# Reading a minibinder's interface with an Eggerthella lenta autolysin

A phenylalanine on one of the target's strands stands out at this site, an aromatic landmark amid leucines and prolines. The target is the bifunctional autolysin of Eggerthella lenta, possibly just one domain of it, and the binder is a 94-residue helical minibinder. All structures and changes in binding described here were computed, not measured.

Target sequence: MRDRSQRLHWIETLIGKDRQEARRNNALVIPTDDGDMAIAFSSIVEVVAASRVQPLALLPEQFCGVLFRGNELAPIVDTRAPDTGPGHVVLVEGEGCLLGLQFYGTPYVVDLDETEHALLAIERRPSFPSETLPLLDIDAVAKALLALD

Starting binder: RRRRRSRAVRAFLRFFRGLLDIIEGNDGDDDELLRDLLDRVDRFGGRMYRKNGVSPRQARLYAKLLRLMIRRLLSSDNREEAIEQKRRVFDRLL

The two are predicted to dock like this:
Amino acid sequence: MRDRSQRLHWIETLIGKDRQEARRNNALVIPTDDGDMAIAFSSIVEVVAASRVQPLALLPEQFCGVLFRGNELAPIVDTRAPDTGPGHVVLVEGEGCLLGLQFYGTPYVVDLDETEHALLAIERRPSFPSETLPLLDIDAVAKALLALD
Amino acid sequence: RRRRRSRAVRAFLRFFRGLLDIIEGNDGDDDELLRDLLDRVDRFGGRMYRKNGVSPRQARLYAKLLRLMIRRLLSSDNREEAIEQKRRVFDRLL
């Protein structure tokens, strides 16, 4: 598990295995500058390598570019995770919009029914106790992107 | 070659490329330019939905991205250099 292809395959296997088992309330936990953040499997479309992101410099600085997927173009938000490994993008869907979160480092899977967590609103900074895992509200993220001026 | 973009993605890239041409050729008032560009973006959003099979919400997202890019380009300290750099990027994507 030393190259990007092997890590990407491992991540995709984790997501596929969970969907095959059905009815589990699982989330992918990604490292970010603000700590670990969880993303419900129900919101995840795909995980891809960060090398597929096309830089698009006219976007606000929280974006690292766009990703072309089928008939759609997804804006990619950089989580600015610690630089400890290959970059990946978790593509998610919220409010009928495709978008992505770029992260670095090693994700893991949790069962939300067995893990203390709290829904993170549109704010990036967690206000929860340090032991509480933030669950990112993808619909709120999509609404925030649609509201930008 | 295997990098052909979908119709909707190509429409987006071509539309923004066209906006760069309009901005580069403008020698008038920036406020009037901005107003014209934003109106064009609104009409483009409708075309993406009607003609290119993009969902209404995804089309709104594209229009939002275009507005953000336009505002940042018009506020750039060196607009002509920014246009040339971005045009090169968009030509590569097309």
């Amino acid at each position: 598990m030393r190259d990007r292809s092997q890590r990407l395959h491992w991540i995709e296997t984790l997501i596929g295995k969970d969907r095959q088992e059905a009815r589990r309330n699982n989330a992918l936990v990604i490292p970010t500058d603000d700590g670990d953040m969880a993303i419900a499997f129900s919101s995840i479309v795909e995980v891809v390598a960060a090398s597929r992101v096309q830089p698009l410099a006219l976007l606000p600085e929280q974006f690292c570019g766009v990703l072309f997927r089928g008939n759609e173009l997804a804006p990619i938000v950089d989580t600015r995770a610690p630089d400890t490994g290959p970059g990946h993008v978790v593509l998610v869907e919220g409010e009928g919009c495709l978008l992505g979160l770029q992260f670095y480092g090693t994700p893991y899977v949790v069962d939300l029914d067995e893990t203390e967590h709290a829904l993170l609103a549109i704010e990036r900074r967690p206000s929860f106790p340090s032991e509480t895992l933030p669950l990112l509200d993808i619909d709120a993220v999509a609404k925030a992107l649609l509201a930008l001026d | 070659r295997r990098r052909r973009r979908s119709r909707a993605v190509r429409a987006f890239l071509r539309f923004f490329r066209g906006l760069l041409d309009i901005i580069e050729g403008n020698d008038g008032d920036d406020d009037e330019l901005l107003r014209d560009l934003l109106d064009r973006v609104d009409r483009f959003g409708g075309r993406m939905y009607r003609k290119n099979g993009v969902s209404p919400r995804q089309a709104r997202l594209y229009a939002k991205l275009l507005r953000l890019m336009i505002r940042r380009l018009l506020s750039s300290d060196n607009r002509e250099e920014a246009i040339e750099q971005k045009r090169r990027v968009f030509d590569r994507l097309l």

That landmark, the target's Phe68, initially met the binder's N-terminal loop and helices 1 and 4, while helix 3 supplied much of the remaining interface. Each candidate made substitutions in the baseline, the best binder up to that point.

## 1. L68M

L68M left predicted binding about the same. In helix 3, the binder's Leu68 had touched the target's Pro60 and Leu148; methionine kept Pro60 and traded Leu148 for Phe63. Either hydrophobic side chain apparently suited this nonpolar patch. The baseline stayed.

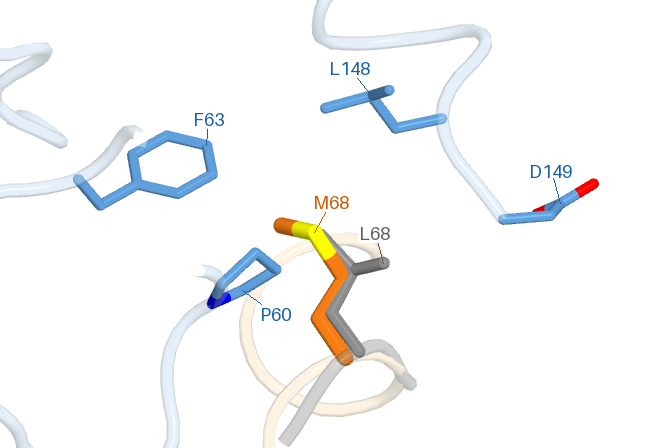
L68M near the target's Pro60, Phe63, Leu148 and Asp149, with the old side chain gray, the new one orange and target residues blue. These views use one predicted model apiece and draw its polar contacts as dashes; the discussion ignores those that don't recur across predictions.

## 2. Y62K

Y62K brought a large predicted loss and was dropped. The binder's Tyr62, in helix 3, had rested against the target's Leu73 and hydrogen-bonded to its backbone. With lysine, the complex could not be modelled reliably. A flexible, charged chain probably could not replace a rigid ring that both covers a leucine and positions a hydroxyl.

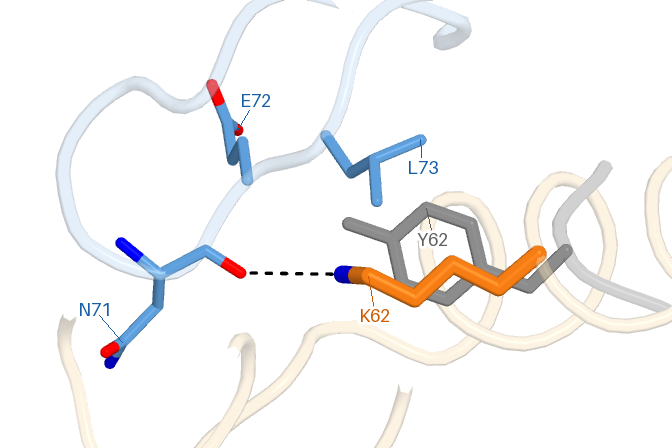
Y62K beside the target's Asn71, Glu72 and Leu73.

## 3. A8V

A8V strongly outperformed the baseline in silico and replaced it. In helix 1, the binder's Ala8 had made a backbone hydrogen bond to the target's Asn71; valine instead laid its side chain against that residue, although the bond reappeared in later models. The extra nonpolar bulk may have improved the fit against this loop. Elsewhere, some contacts disappeared, while the binder's Arg72 gained a hydrogen bond to the backbone of the target's Leu59.

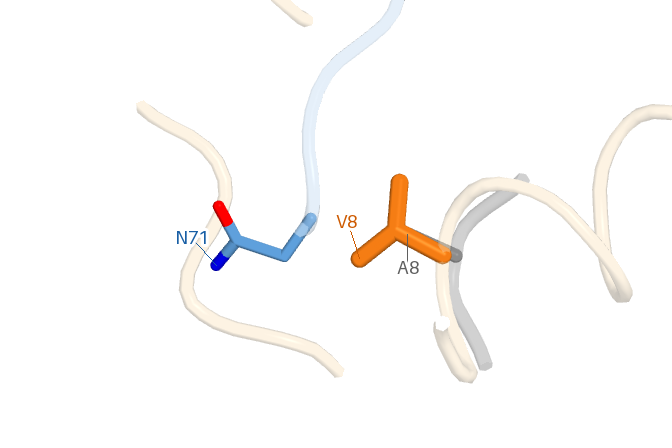
A8V next to the target's Asn71.

## 4. V9W + L61A

V9W + L61A was a far poorer predicted binder and was set aside. The binder's Val9 in helix 1 had contacted the target's Phe68, and its Leu61 in helix 3 had nestled against the target's Pro75, Cys97 and Leu146. No dependable binding arrangement emerged. Tryptophan may have crowded one patch, or alanine underfilled the other; their effects could not be separated.

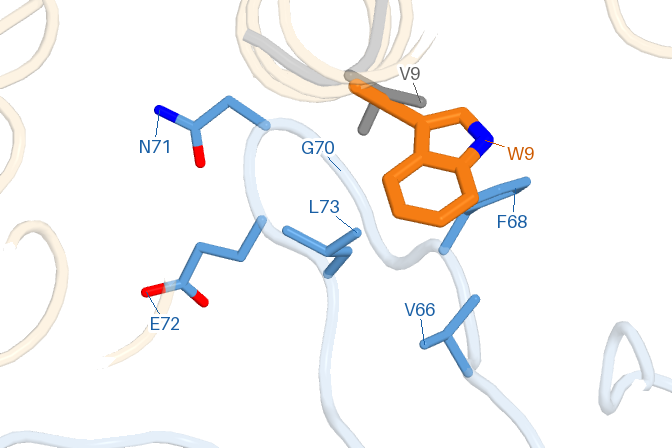
V9W, overlaid on the earlier design's pose, near the target's Val66, Phe68 and Leu73.

## 5. L61F

L61F underperformed badly in silico, so leucine stayed. Phenylalanine reached the same target residues, Pro75, Cys97 and Leu146. However, the binder's Gln58 lost its hydrogen bonds to the backbone of the target's Leu73 and Leu98, and the binder's Leu65 left Pro75. The larger ring plausibly displaced its neighbours, a cost that new contacts from the binder's Arg57 did not offset.

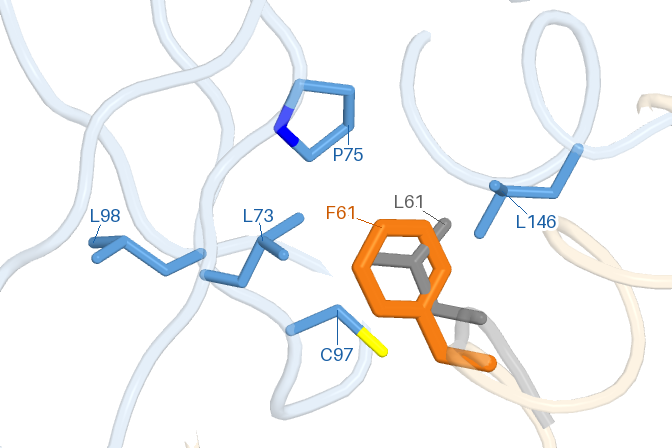
L61F among the target's Leu73, Pro75, Cys97, Leu98 and Leu146.

## 6. Y62F + L65Y

Y62F + L65Y produced a steep predicted loss and was discarded. Its placement on the target was too uncertain to interpret. Within helix 3, phenylalanine removed the hydroxyl suited to bonding with the backbone of the target's Leu73, while tyrosine added bulk where leucine had met the target's Pro75. Either substitution, or both, could have been responsible.

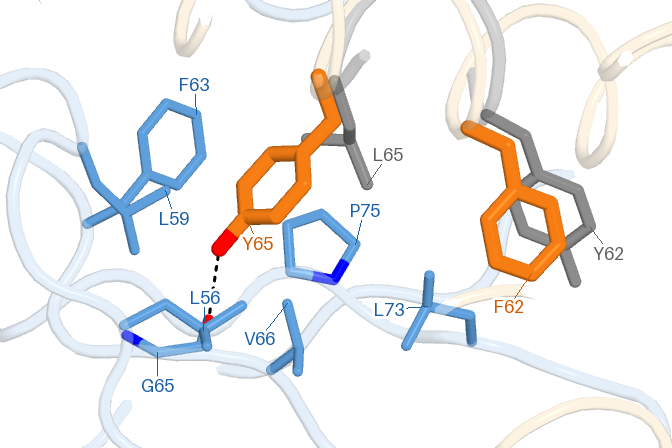
Y62F + L65Y near the target's Leu59, Phe63, Leu73 and Pro75.

## 7. R60A

R60A gave a predicted gain and became the baseline. Both arginine and alanine at this helix 3 position only grazed the target's Leu146. Elsewhere, the binder's Arg72 gained a salt bridge with the target's Glu61. Alanine favors helices and may have steadied this one, but the local contacts did not explain the gain.

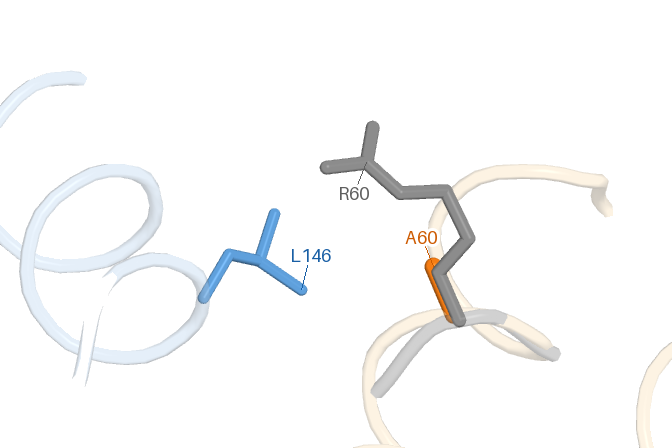
R60A beside the target's Leu146.

## 8. L73R

L73R made a much poorer predicted binder and was not kept. Like the leucine before it, this helix 3 arginine touched the target's Leu58. Despite gains elsewhere, the binder's Lys86 and Phe90 lost contact with the target's Leu58 and Leu56, respectively. A charge in this hydrophobic cluster may have unsettled helix 4.

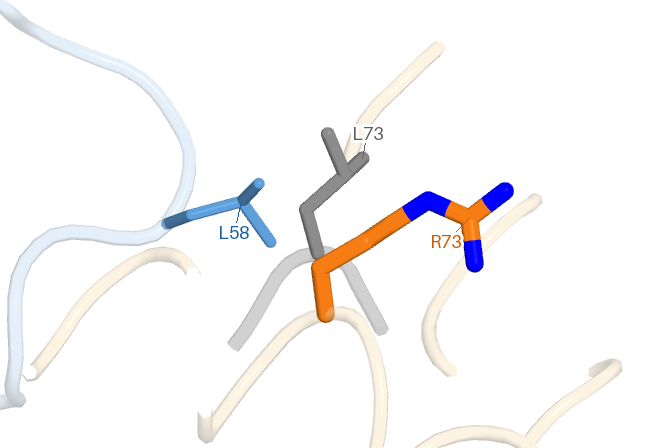
L73R next to the target's Leu58.

## 9. S6G + M69Q

S6G + M69Q delivered a large predicted gain, and both substitutions entered the baseline. In the binder's N-terminal loop, Ser6 had hydrogen-bonded to the target's Gly70 and Asn71; glycine made a backbone-to-backbone bond with Gly70. The binder's Arg7 and Val9 also picked up contacts with Asn71, suggesting that a more flexible loop settled closer. In helix 3, Met69 had touched the target's Leu58 and Leu59, whereas glutamine retained only Leu59. Neither substitution could be credited alone.

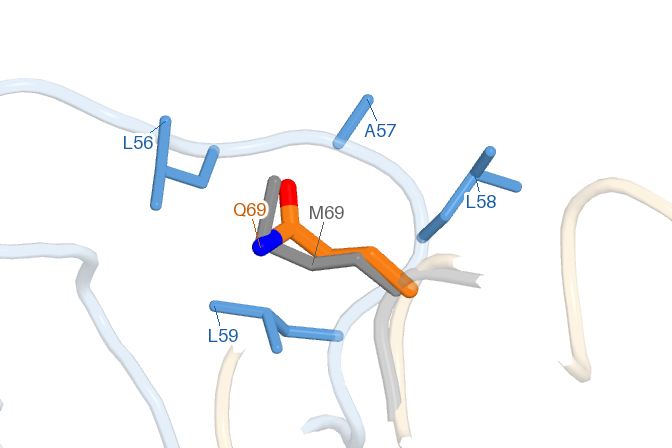
M69Q near the target's Leu56, Ala57, Leu58 and Leu59.

## 10. K64Q + K86A

K64Q + K86A performed about level with the baseline in silico and was not adopted. In helix 3, glutamine preserved lysine's hydrogen bonds to the backbone of the target's Leu146 and Leu148 and added one to Leu145, so a neutral donor seemed workable. In helix 4, alanine gave up lysine's bond to the backbone of the target's Ala57, which the binder's Gln69 took over. Gains and losses may have cancelled.

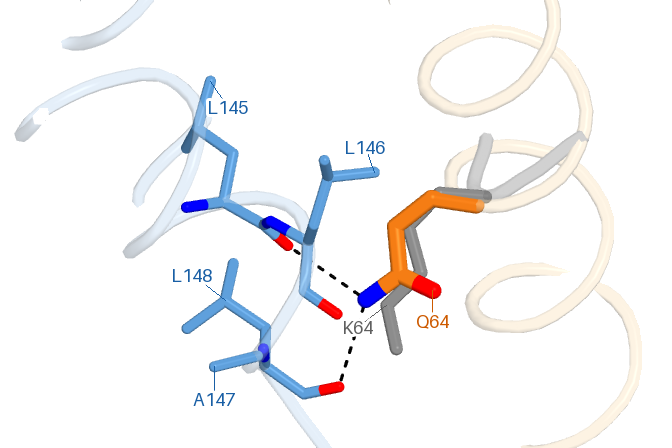
K64Q alongside the target's Leu145, Leu146, Ala147 and Leu148.

## 11. L61Q

L61Q caused a large predicted loss and was rejected. In this baseline, the binder's Leu61 lay against the target's Leu145 and Leu146; with glutamine, no trustworthy complex was obtained. A polar amide probably suited those leucines poorly. Together with L61F, this suggested that both size and hydrophobicity mattered here.

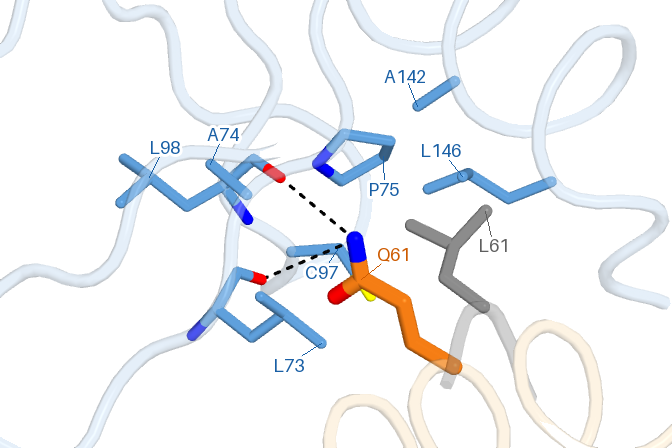
L61Q among the target's Pro75, Cys97, Leu98, Ala142 and Leu146.

## 12. R72S + L93V

R72S + L93V markedly underperformed in silico, leaving the baseline in place. The binder's Arg72 in helix 3 had stretched across the target's Leu58, Leu59 and Pro60. Serine reached only Leu58, though it hydrogen-bonded to that backbone. In helix 4, valine retained leucine's contacts with the target's Gln54 and Phe68. Lost coverage by arginine's long chain was a plausible cause, but it was not isolated.

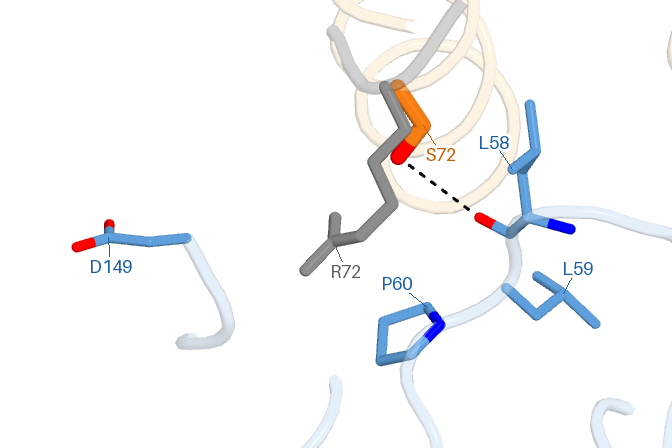
R72S near the target's Leu58, Leu59, Pro60 and Asp149.

## 13. V8T + Q58L

V8T + Q58L was a substantially poorer predicted binder and went no further. Its binding geometry remained unresolved. Threonine made the helix 1 contact with the target's Asn71 more polar, while leucine in helix 3 removed the amide that had bonded to the backbone of the target's Leu73 and Leu98. Leaving those backbone groups unpaired may have been costly, although threonine could also have contributed.

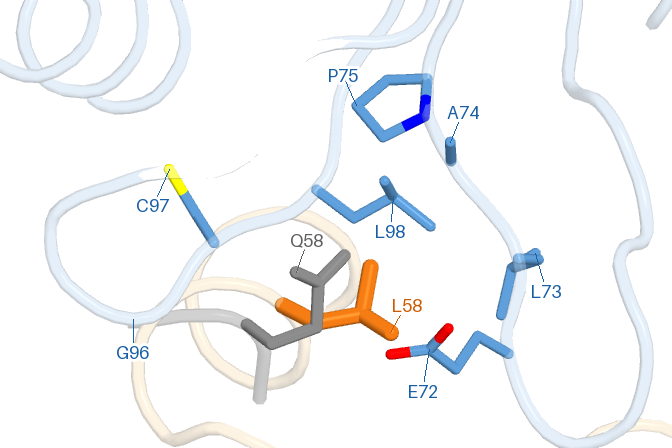
Q58L, overlaid on the earlier design's pose, near the target's Leu73, Cys97 and Leu98.

## 14. R92D

R92D yielded no appreciable predicted change, and the baseline stood. Neither side chain at this helix 4 position contacted the target consistently, which probably explained why reversing the charge mattered so little.

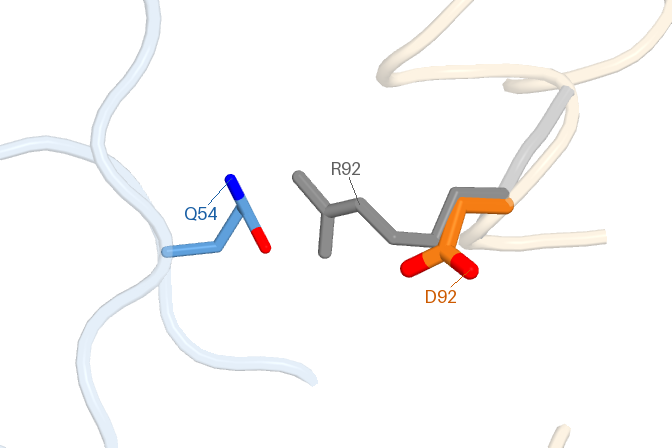
R92D with the target's Gln54.

## 15. G6V

G6V led to a large predicted loss, so glycine remained. Valine only brushed the target's Gly70 and Asn71, and glycine's backbone bond to Gly70 vanished. The binder's Arg5 also lost the target's Phe68, and its Arg7 lost Asn71. A branched side chain probably hindered the close approach that glycine and serine had allowed.

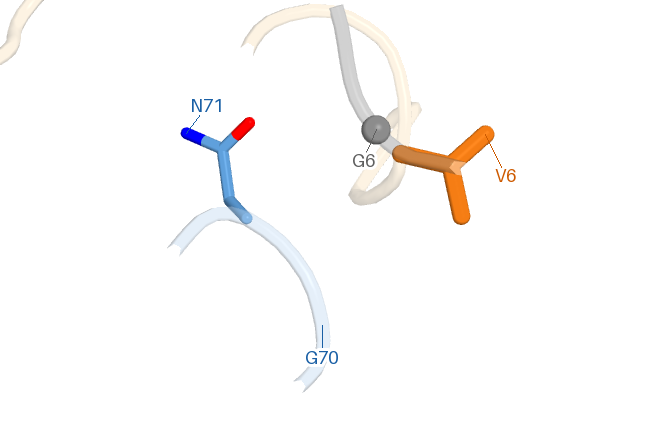
G6V beside the target's Gly70 and Asn71.

## The resulting design

The best design carried S6G + A8V + R60A + M69Q. It was a far better predicted binder than the start, with a confidently modelled interface.

Final binder: RRRRRGRVVRAFLRFFRGLLDIIEGNDGDDDELLRDLLDRVDRFGGRMYRKNGVSPRQAALYAKLLRLQIRRLLSSDNREEAIEQKRRVFDRLL

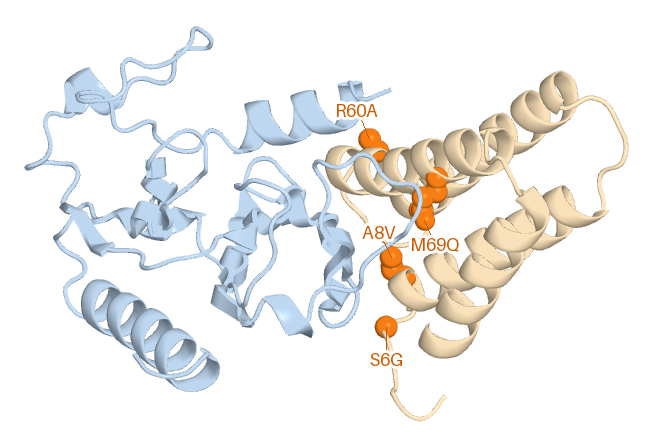
The whole final complex, with the target pale blue, the binder pale orange and side chains differing from the start as orange spheres.

## What this target wants

The predictions favored a snug fit against the target's Gly70–Asn71 loop, with valine at binder position 8 and a small residue at 6, where glycine was adopted together with Gln69. The binder's Val9 and Leu93 covered the target's Phe68, though neither was tested alone.

Helix 3 carried much of the interface by pairing hydrophobic contact with hydrogen bonds to the target's backbone. The predictions favored leucine at binder positions 61 and 73, tyrosine at 62 and alanine at 60, and accepted leucine or methionine at 68. Paired substitutions more tentatively supported the binder's Gln58, Leu65 and long Arg72, and a hydrogen-bond donor at 64.

The substitutions to avoid, on these predictions, were valine at binder position 6, an aromatic ring or polar amide at 61, lysine at 62 and arginine at 73.